A lone tryptophan sits in one of the strands at the binding site of this target, the zinc finger CHC2-type domain-containing protein from Acidobacteriota. Beside it lie an exposed leucine, an asparagine and a glycine-rich loop. All structures and binding outcomes described here came from computational prediction, and none was measured.

Target sequence: MAIANEEIFKLKQSIKLSEVMRSRGVELKRKGKQMFGLCPFHAEETPSLAVDDGKGLWNCLGKCGVGGDVFSFIQKIDSCSFQAAFALLTENGNRKSENKKPKYKARKPTAEL

Starting minibinder, 64 residues: SPSPEDELRAYEKLHRKLRNFLAYAKAVSGGNGSGSGISDFEKAIENKIKEIEAKIKELRKLLS

The two are predicted to dock like this:
Amino acid sequence: MAIANEEIFKLKQSIKLSEVMRSRGVELKRKGKQMFGLCPFHAEETPSLAVDDGKGLWNCLGKCGVGGDVFSFIQKIDSCSFQAAFALLTENGNRKSENKKPKYKARKPTAEL
Amino acid sequence: SPSPEDELRAYEKLHRKLRNFLAYAKAVSGGNGSGSGISDFEKAIENKIKEIEAKIKELRKLLS
Repeated sequence: MAIANEEIFKLKQSIKLSEVMRSRGVELKRKGKQMFGLCPFHAEETPSLAVDDGKGLWNCLGKCGVGGDVFSFIQKIDSCSFQAAFALLTENGNRKSENKKPKYKARKPTAEL
Repeated sequence: SPSPEDELRAYEKLHRKLRNFLAYAKAVSGGNGSGSGISDFEKAIENKIKEIEAKIKELRKLLS
């Protein structure tokens, strides 16, 4: 089943990009309305990663020049497909829901077998 | 040890990537606060593009 654009848009609105990046070990410092840090995709001493939570966008202003949204970040940092990134981010949201759902499971709540 | 020709091609590729990303970033309006005018994020990208353009100009002069 294809993932509808509205579902993608709603998921992105519920996610703070900087929080996702910090959960992957990226250290970010606030500078006005944006944040900066060391790019996790190349080695450099100078912070080159720019992040804007309002736009939900990031870009490495160093030598690699990669950037994108939260899905691009997860796909690159986890080396996974868009579908896997979407499932991961949906799973995180579900884990913060109240009862009925398991609080934590080691892998996935539903088997994909 | 990249040659000046390899450096130039790398900067030209980076320039194209950042220009394309800047256009995309401008289309993704942040409704966070008073989002009129150029955001700090867009300005940072623009400044990097200008830096790269100066590097390209220098490399082209060196190789001419």

In the starting model, the binder's first helix lay along the target's Lys55, Leu57, Asn59 and the loop from Cys64 to Gly68. Its second helix placed Phe41 against the target's strands, including Trp58, and reached across to Leu61. Mutations below are always in the binder, and each variant was built on the current lead and compared with it.

L14Q/S29E changed two first-helix residues: Leu14, which grazed the target's Gly62 to Gly65, and Ser29, which grazed its Lys55. With the pair installed, the binder was predicted to be about equivalent, so the starting design stayed the lead. Gln14 hydrogen-bonded to the Gly62 backbone, but the binder's Lys48 lost its bond to Leu61, perhaps an even trade.

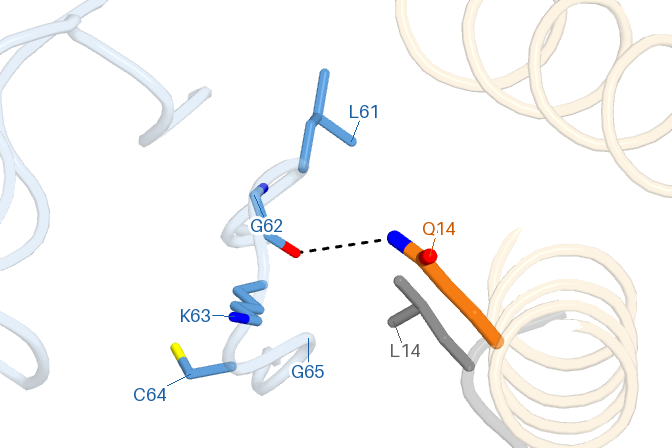
L14Q by target Leu61 to Gly65, with the old side chain gray, the new one orange and target residues blue. Each close-up shows one of several predicted models, with close polar atoms joined by dashes; a bond that most other predictions lack is treated as absent in the text.

F21M/K48R replaced Phe21, which rested on target Leu57, Asn59, Gly67 and Gly68, and Lys48, which packed against Leu61 and bonded to its backbone. The bottom line was improved predicted binding, and this became the current lead. Met21 kept Asn59 and Gly67, Arg48 kept both interactions, and the binder's Lys17 and Phe41 gained Gly65 and Asn59, respectively. Flexible methionine may have let the helices settle, but neither mutation was tested alone.

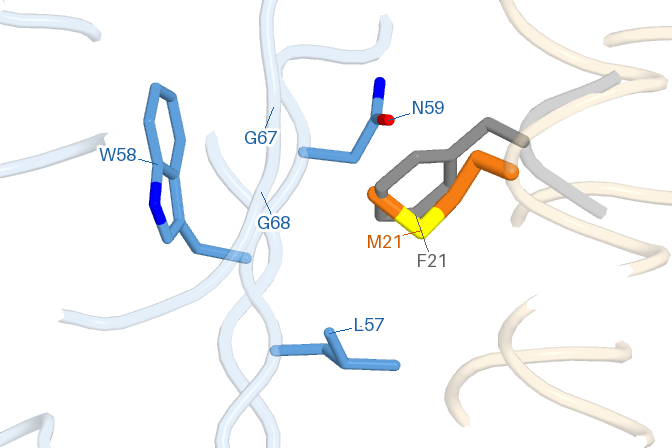
F21M among target Leu57, Asn59, Gly67 and Gly68.

L14D/Y24H/A25K altered Leu14 along with Tyr24, which leaned on target Leu57, and Ala25, whose backbone bonded to Lys55. The set was a large predicted loss for binding, and the model could not place the binder reliably. Lys25 may have crowded the interface or repelled Lys55.

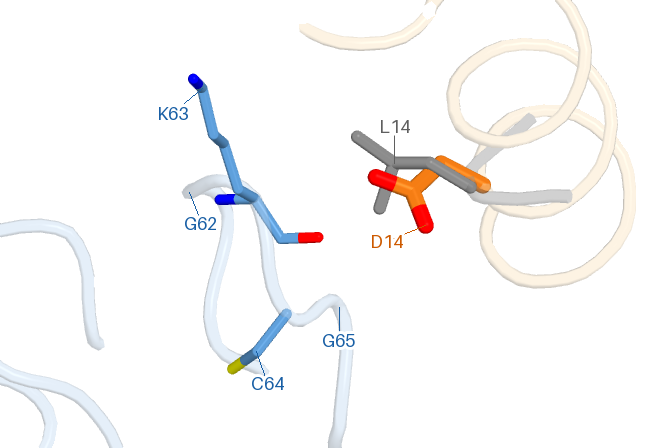
L14D overlaid on the lead's pose, near target Gly62 to Gly65.

K17S/F41L/E42D/A44F involved Lys17, bonded to the target's Cys64 backbone, and Phe41, spread over its Ala50, Asp52, Leu57, Trp58 and Asn59. Glu42 only brushed Lys55, and Ala44 brushed Gln34, Phe36 and Leu61. Once these mutations were introduced, the modelled interaction weakened sharply. Asp42 formed a salt bridge with Lys55 and Phe44 packed against alanine's former neighbors, but Ser17 lost the Cys64 bond and Leu41 retained only Asp52 and Leu57. Those losses probably outweighed the additions.

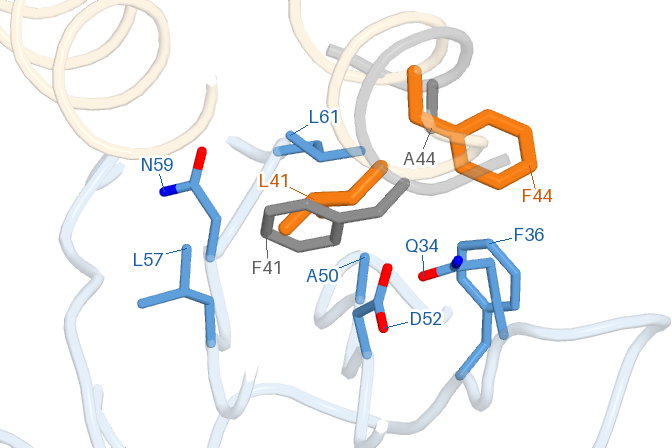
F41L and A44F facing target Gln34, Phe36, Asp52 and Leu57.

S39L/I45F enlarged Ser39, a loop residue marginally touching target Asp52 and Lys55, and Ile45, a second-helix residue just reaching Leu61. With both installed, the binder was expected to be inferior. Leu39 met Lys31 and Phe45 met Asn59 and Leu61, while the binder's Asp40 left Lys33 and Gln34 and Phe41 left Asn59. The added bulk may have shifted the second helix.

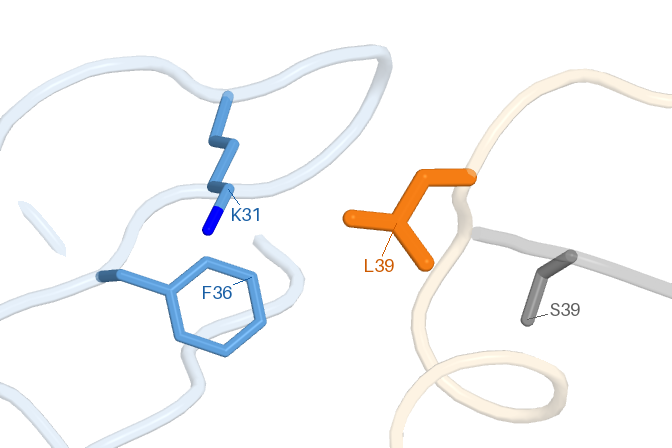
S39L near target Lys31 and Phe36, with the old binder overlaid on the new pose.

A25E/F41M/A44S/R48N changed Ala25 by target Lys55, Phe41 and Ala44 over the strands, and Arg48 on Leu61. The computed bottom line was much poorer binding, with no dependable pose. Methionine lacks a broad ring and asparagine lacks arginine's reach, so several supports may have gone together.

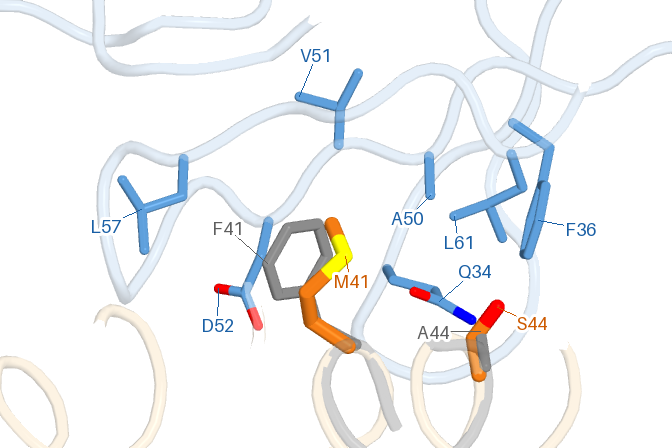
F41M and A44S overlaid on the lead's pose, by target Phe36, Ala50 and Leu57.

A25V/F41L put branched aliphatic side chains in place of Ala25, next to target Lys55, and Phe41, over the strands. The pair was a heavy loss for predicted binding. Val25 reached Leu57, but the binder's Val28 left Lys55 and Leu41 again lost Ala50, Trp58 and Asn59. Hydrophobicity alone seemed insufficient at position 41.

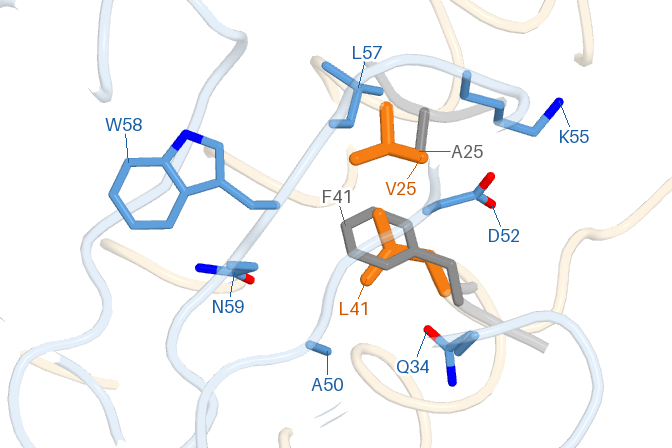
F41L and A25V around target Asp52, Lys55, Leu57 and Trp58.

L18F/N20D/M21F/E42D changed Leu18, which skimmed target Asn59 to Leu61, and Asn20, which had no stable partner. It also reverted Met21, on Asn59 and Gly67, and shortened Glu42 near Lys55. Once these were introduced, the predicted interaction persisted essentially unaltered. Phe18 packed along Asn59 to Leu61 and Gly65, Phe21 regained Gly68, and Asp42 paired with Lys55. The contacts do not explain why this brought no benefit.

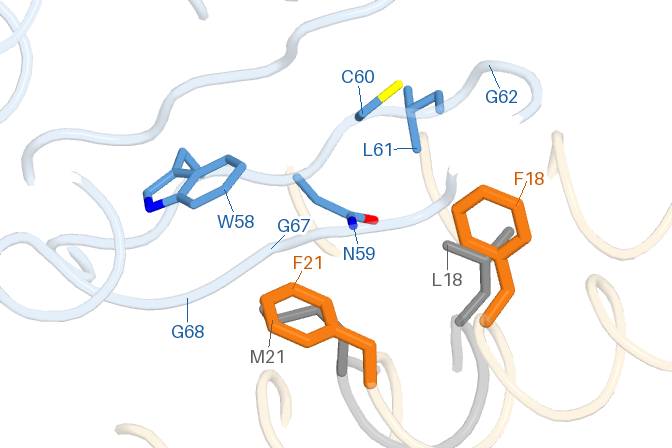
M21F and L18F along target Asn59, Cys60, Leu61 and Gly67.

L14K/A25L/F41L/A44V replaced Leu14 at the target's glycine-rich loop, Ala25 at Lys55, and Phe41 and Ala44 at the strands. With these installed, the binder was predicted to be far inferior, and its placement was uncertain. As in earlier variants, a larger residue 25 and the missing ring at 41 were plausible causes.

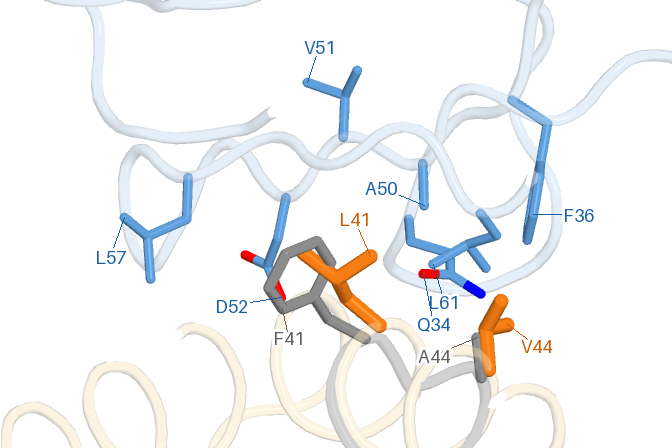
F41L and A44V overlaid on the lead's pose, by target Gln34, Phe36 and Ala50.

A25V/I45M exchanged Ala25, backbone-bonded to target Lys55, and Ile45, at the edge of Leu61. The bottom line was poorer predicted binding. Val25 packed against Lys55 while the binder's Val28 lost it, Met45 made only glancing contact, and Phe41 slipped off Asn59. The drop was milder than with A25V/F41L, suggesting that Phe41 mattered in its own right.

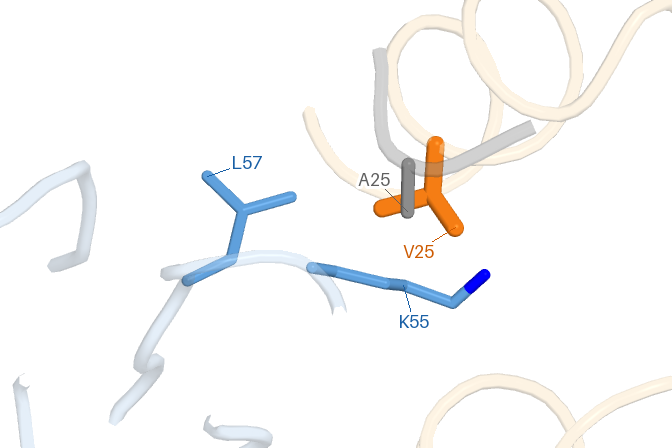
A25V next to target Lys55 and Leu57.

L14Y/K17I/F41N changed Leu14 and Lys17, both at the target loop around Cys64, and Phe41 on the strands. In the model this was a major loss for binding, with no trustworthy pose. Isoleucine cannot make lysine's side-chain hydrogen bond, and small, polar asparagine probably covered the strands poorly.

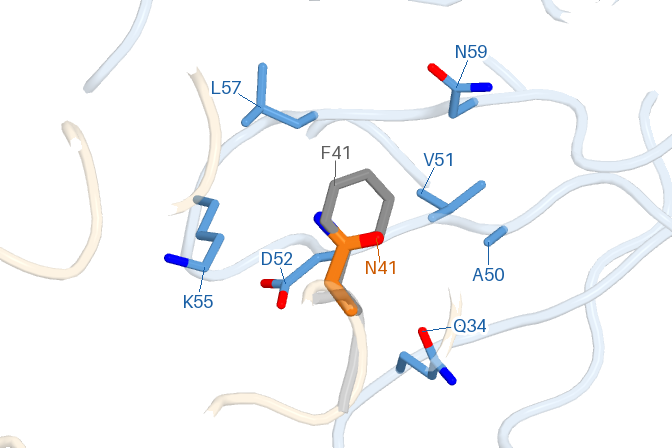
F41N overlaid on the lead's pose, facing target Ala50, Asp52 and Leu57.

H15L/A44L placed leucines at His15, which had no lasting target contact, and Ala44, which brushed Gln34, Phe36 and Leu61. Once they were introduced, the computed interaction stayed about the same. Leu15 found no partner. Leu44 packed against Gln34 and Phe36, but the binder's Asp40 lost Lys33 and Gln34, possibly cancelling the benefit.

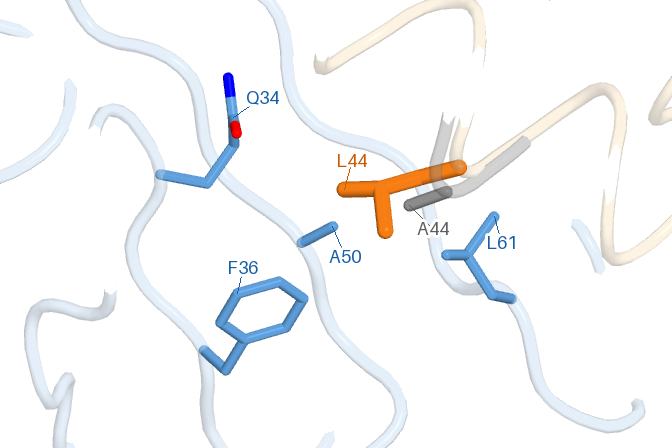
A44L beside target Gln34, Phe36, Ala50 and Leu61.

Y24W/A25Q/R48L altered Tyr24 on target Leu57, Ala25 by Lys55 and Arg48 on Leu61. With the three installed, the binder was expected to be much inferior, and no reliable pose emerged. Leucine's side chain cannot bond to the Leu61 backbone, and the larger residues at 24 and 25 may not have fitted.

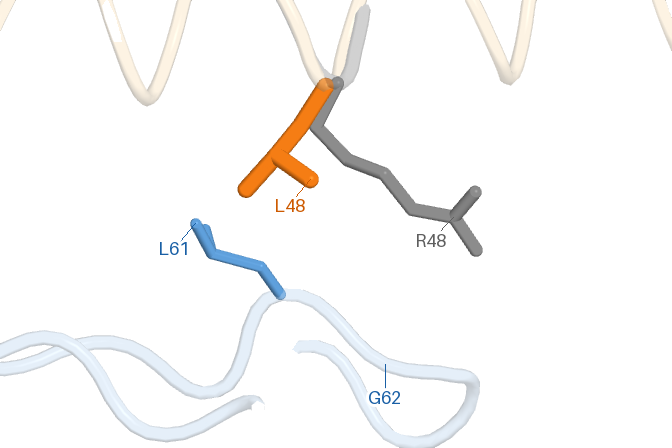
R48L overlaid on the lead's pose, near target Leu61 and Gly62.

E42D/A44L/R48K changed Glu42 and Ala44, lightly touching target Lys55 and the strands, and reverted Arg48 at Leu61. The predicted bottom line was binding largely unaffected. Asp42 formed its salt bridge, Leu44 met Gln34 and Phe36, and Asp40 again lost its partners. Lys48 preserved arginine's contacts, suggesting that either long hydrogen-bond donor could serve.

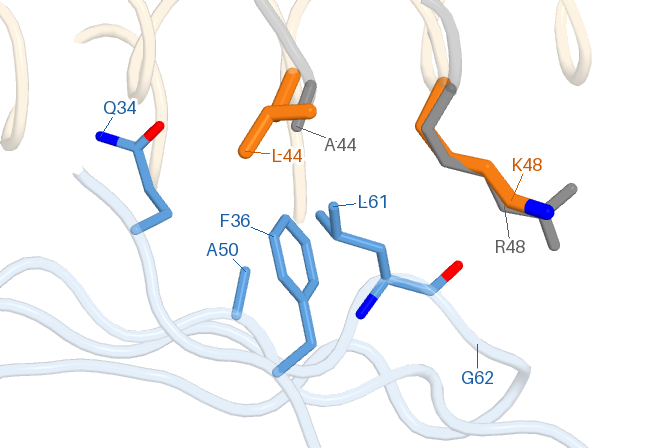
A44L and R48K by target Gln34, Phe36 and Leu61.

A25F/F41G added a ring at Ala25, beside target Lys55, and removed the Phe41 ring from the strands. This was a severe predicted loss for binding, and the binder could not be positioned with confidence. Glycine offers no side chain and tends to destabilize helices, and a ring on the other helix apparently could not compensate.

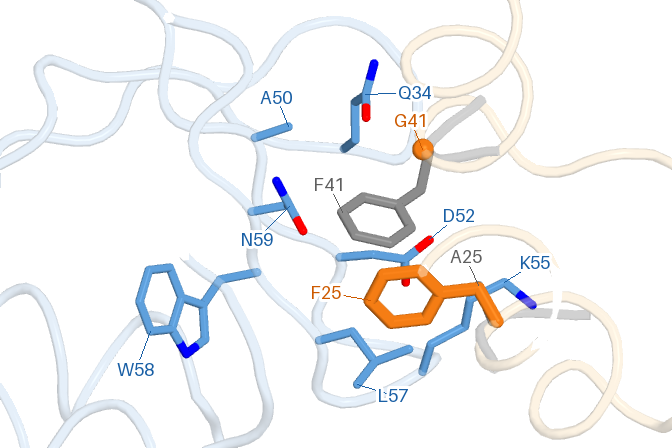
F41G and A25F overlaid on the lead's pose, around target Asp52, Lys55 and Leu57.

F41L/I45A trimmed Phe41 over the target's strands and Ile45 near its Leu61. Once the pair was introduced, the modelled interaction weakened greatly. Leu41 held Ala50, Asp52 and Leu57 but missed Trp58 and Asn59, and the binder's Ala25 and Val28 both lost Lys55. The smaller residues may have unsettled the first helix too.

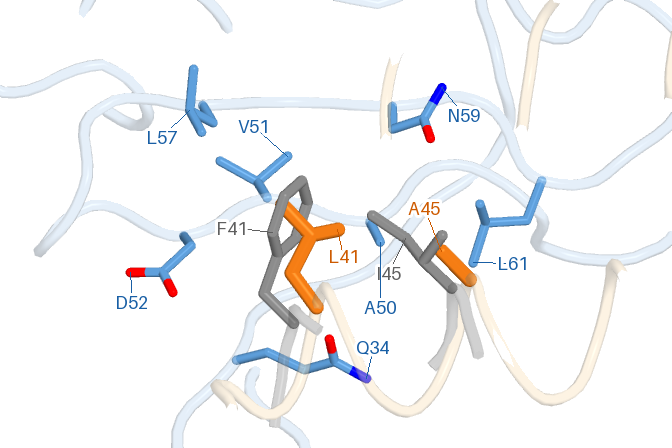
F41L and I45A opposite target Ala50, Asp52, Leu57 and Leu61.

G31A/N32L/A44L changed Gly31 and Asn32, at the end of the first helix with no steady target contact, and Ala44 near Gln34 and Phe36. With these installed, the binder was predicted to be superior, and it became the current lead. Leu32 packed against Lys55 as Ala25 and Val28 let go of it, Leu44 met Gln34 and Phe36, and Tyr24 gained Gly68 and a hydrogen bond to Asp69. Since A44L had appeared in two neutral variants, the new Leu32 contact or a helix steadied by Ala31 was the likelier cause.

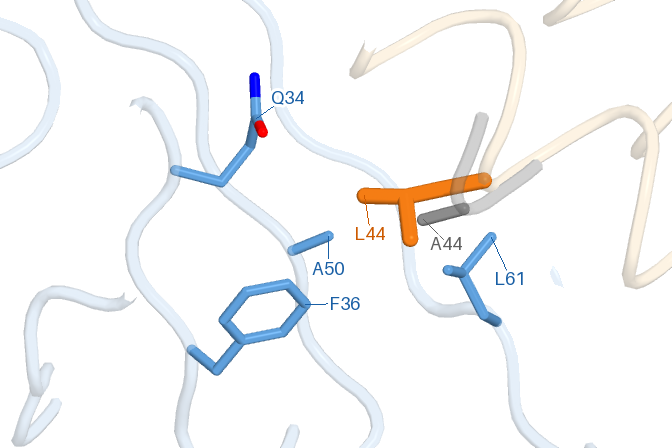
A44L against target Gln34 and Phe36, with Ala50 and Leu61 nearby.

L18S/Y24Q/A25V replaced Leu18, skimming target Asn59 to Leu61 and Gly65; Tyr24, on Leu57, Gly68 and Asp69; and Ala25, now just touching Leu57. The bottom line was far poorer predicted binding, with the pose left in doubt. Glutamine probably could not supply tyrosine's combination of flat packing surface and distant hydroxyl, though Val25 was also suspect.

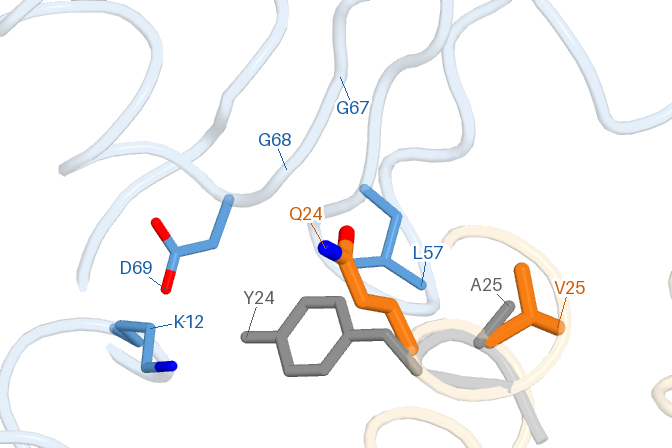
Y24Q and A25V overlaid on the lead's pose, by target Leu57, Gly68 and Asp69.

A10F/K13R/L18Q/G30A changed Ala10, Lys13 and Gly30, none in stable contact with the target, and Leu18, loosely against Asn59 to Leu61 and Gly65. The set was a predicted gain for binding and was carried forward. Gln18 hydrogen-bonded to Asn59 and the Gly65 backbone, and Phe10 took over from Leu14 against Lys63. Arg13 and Ala30 found no partners. Glutamine's amide plausibly suited this polar patch, although no variant isolated it.

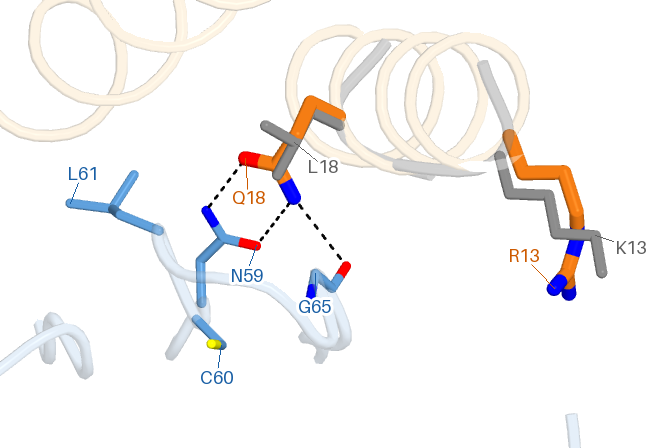
L18Q and K13R, with target Asn59, Cys60, Leu61 and Gly65.

That variant was the best overall, with a confidently modelled interface and far better predicted binding than the start. It carried A10F/K13R/L18Q/F21M/G30A/G31A/N32L/A44L/K48R.

Final sequence: SPSPEDELRFYERLHRKQRNMLAYAKAVSAALGSGSGISDFEKLIENRIKEIEAKIKELRKLLS

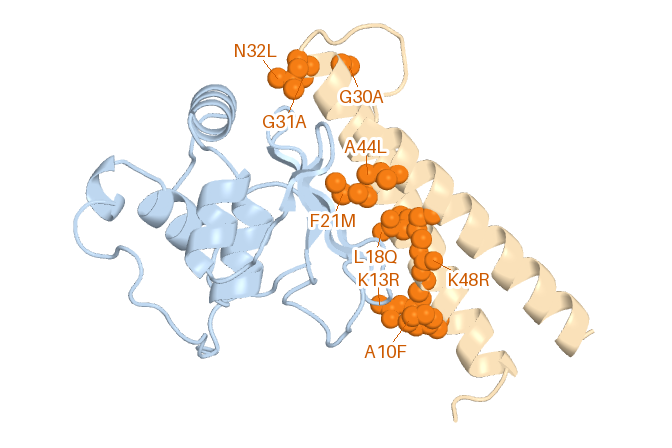
The final complex, with the target pale blue, the binder pale orange and side chains that differ from the start as orange spheres.

The predictions favored, above all, phenylalanine at binder position 41, covering the target's strands around Ala50, Leu57 and Trp58. Every variant that replaced it, even with leucine, fared far worse. Along the target's loop they favored hydrogen-bond donors for the exposed backbone: Lys17 for Cys64, Gln18 for Gly65 and the nearby Asn59, and arginine or lysine at 48 for Leu61. Tyr24 bridged target Leu57 and Asp69, with methionine or phenylalanine beside it at 21. Hydrophobic residues lined the rim, with Phe10 on target Lys63, Val28 and Leu32 on Lys55, and Leu44 on Gln34 and Phe36.

The predictions disfavored enlarging Ala25 and replacing Lys17, Tyr24 or Ile45, although these changes always came with other mutations. Variants that added a salt bridge to target Lys55 showed no net gain. The favored designs kept the aromatic anchor and backbone hydrogen bonds while extending contact around them.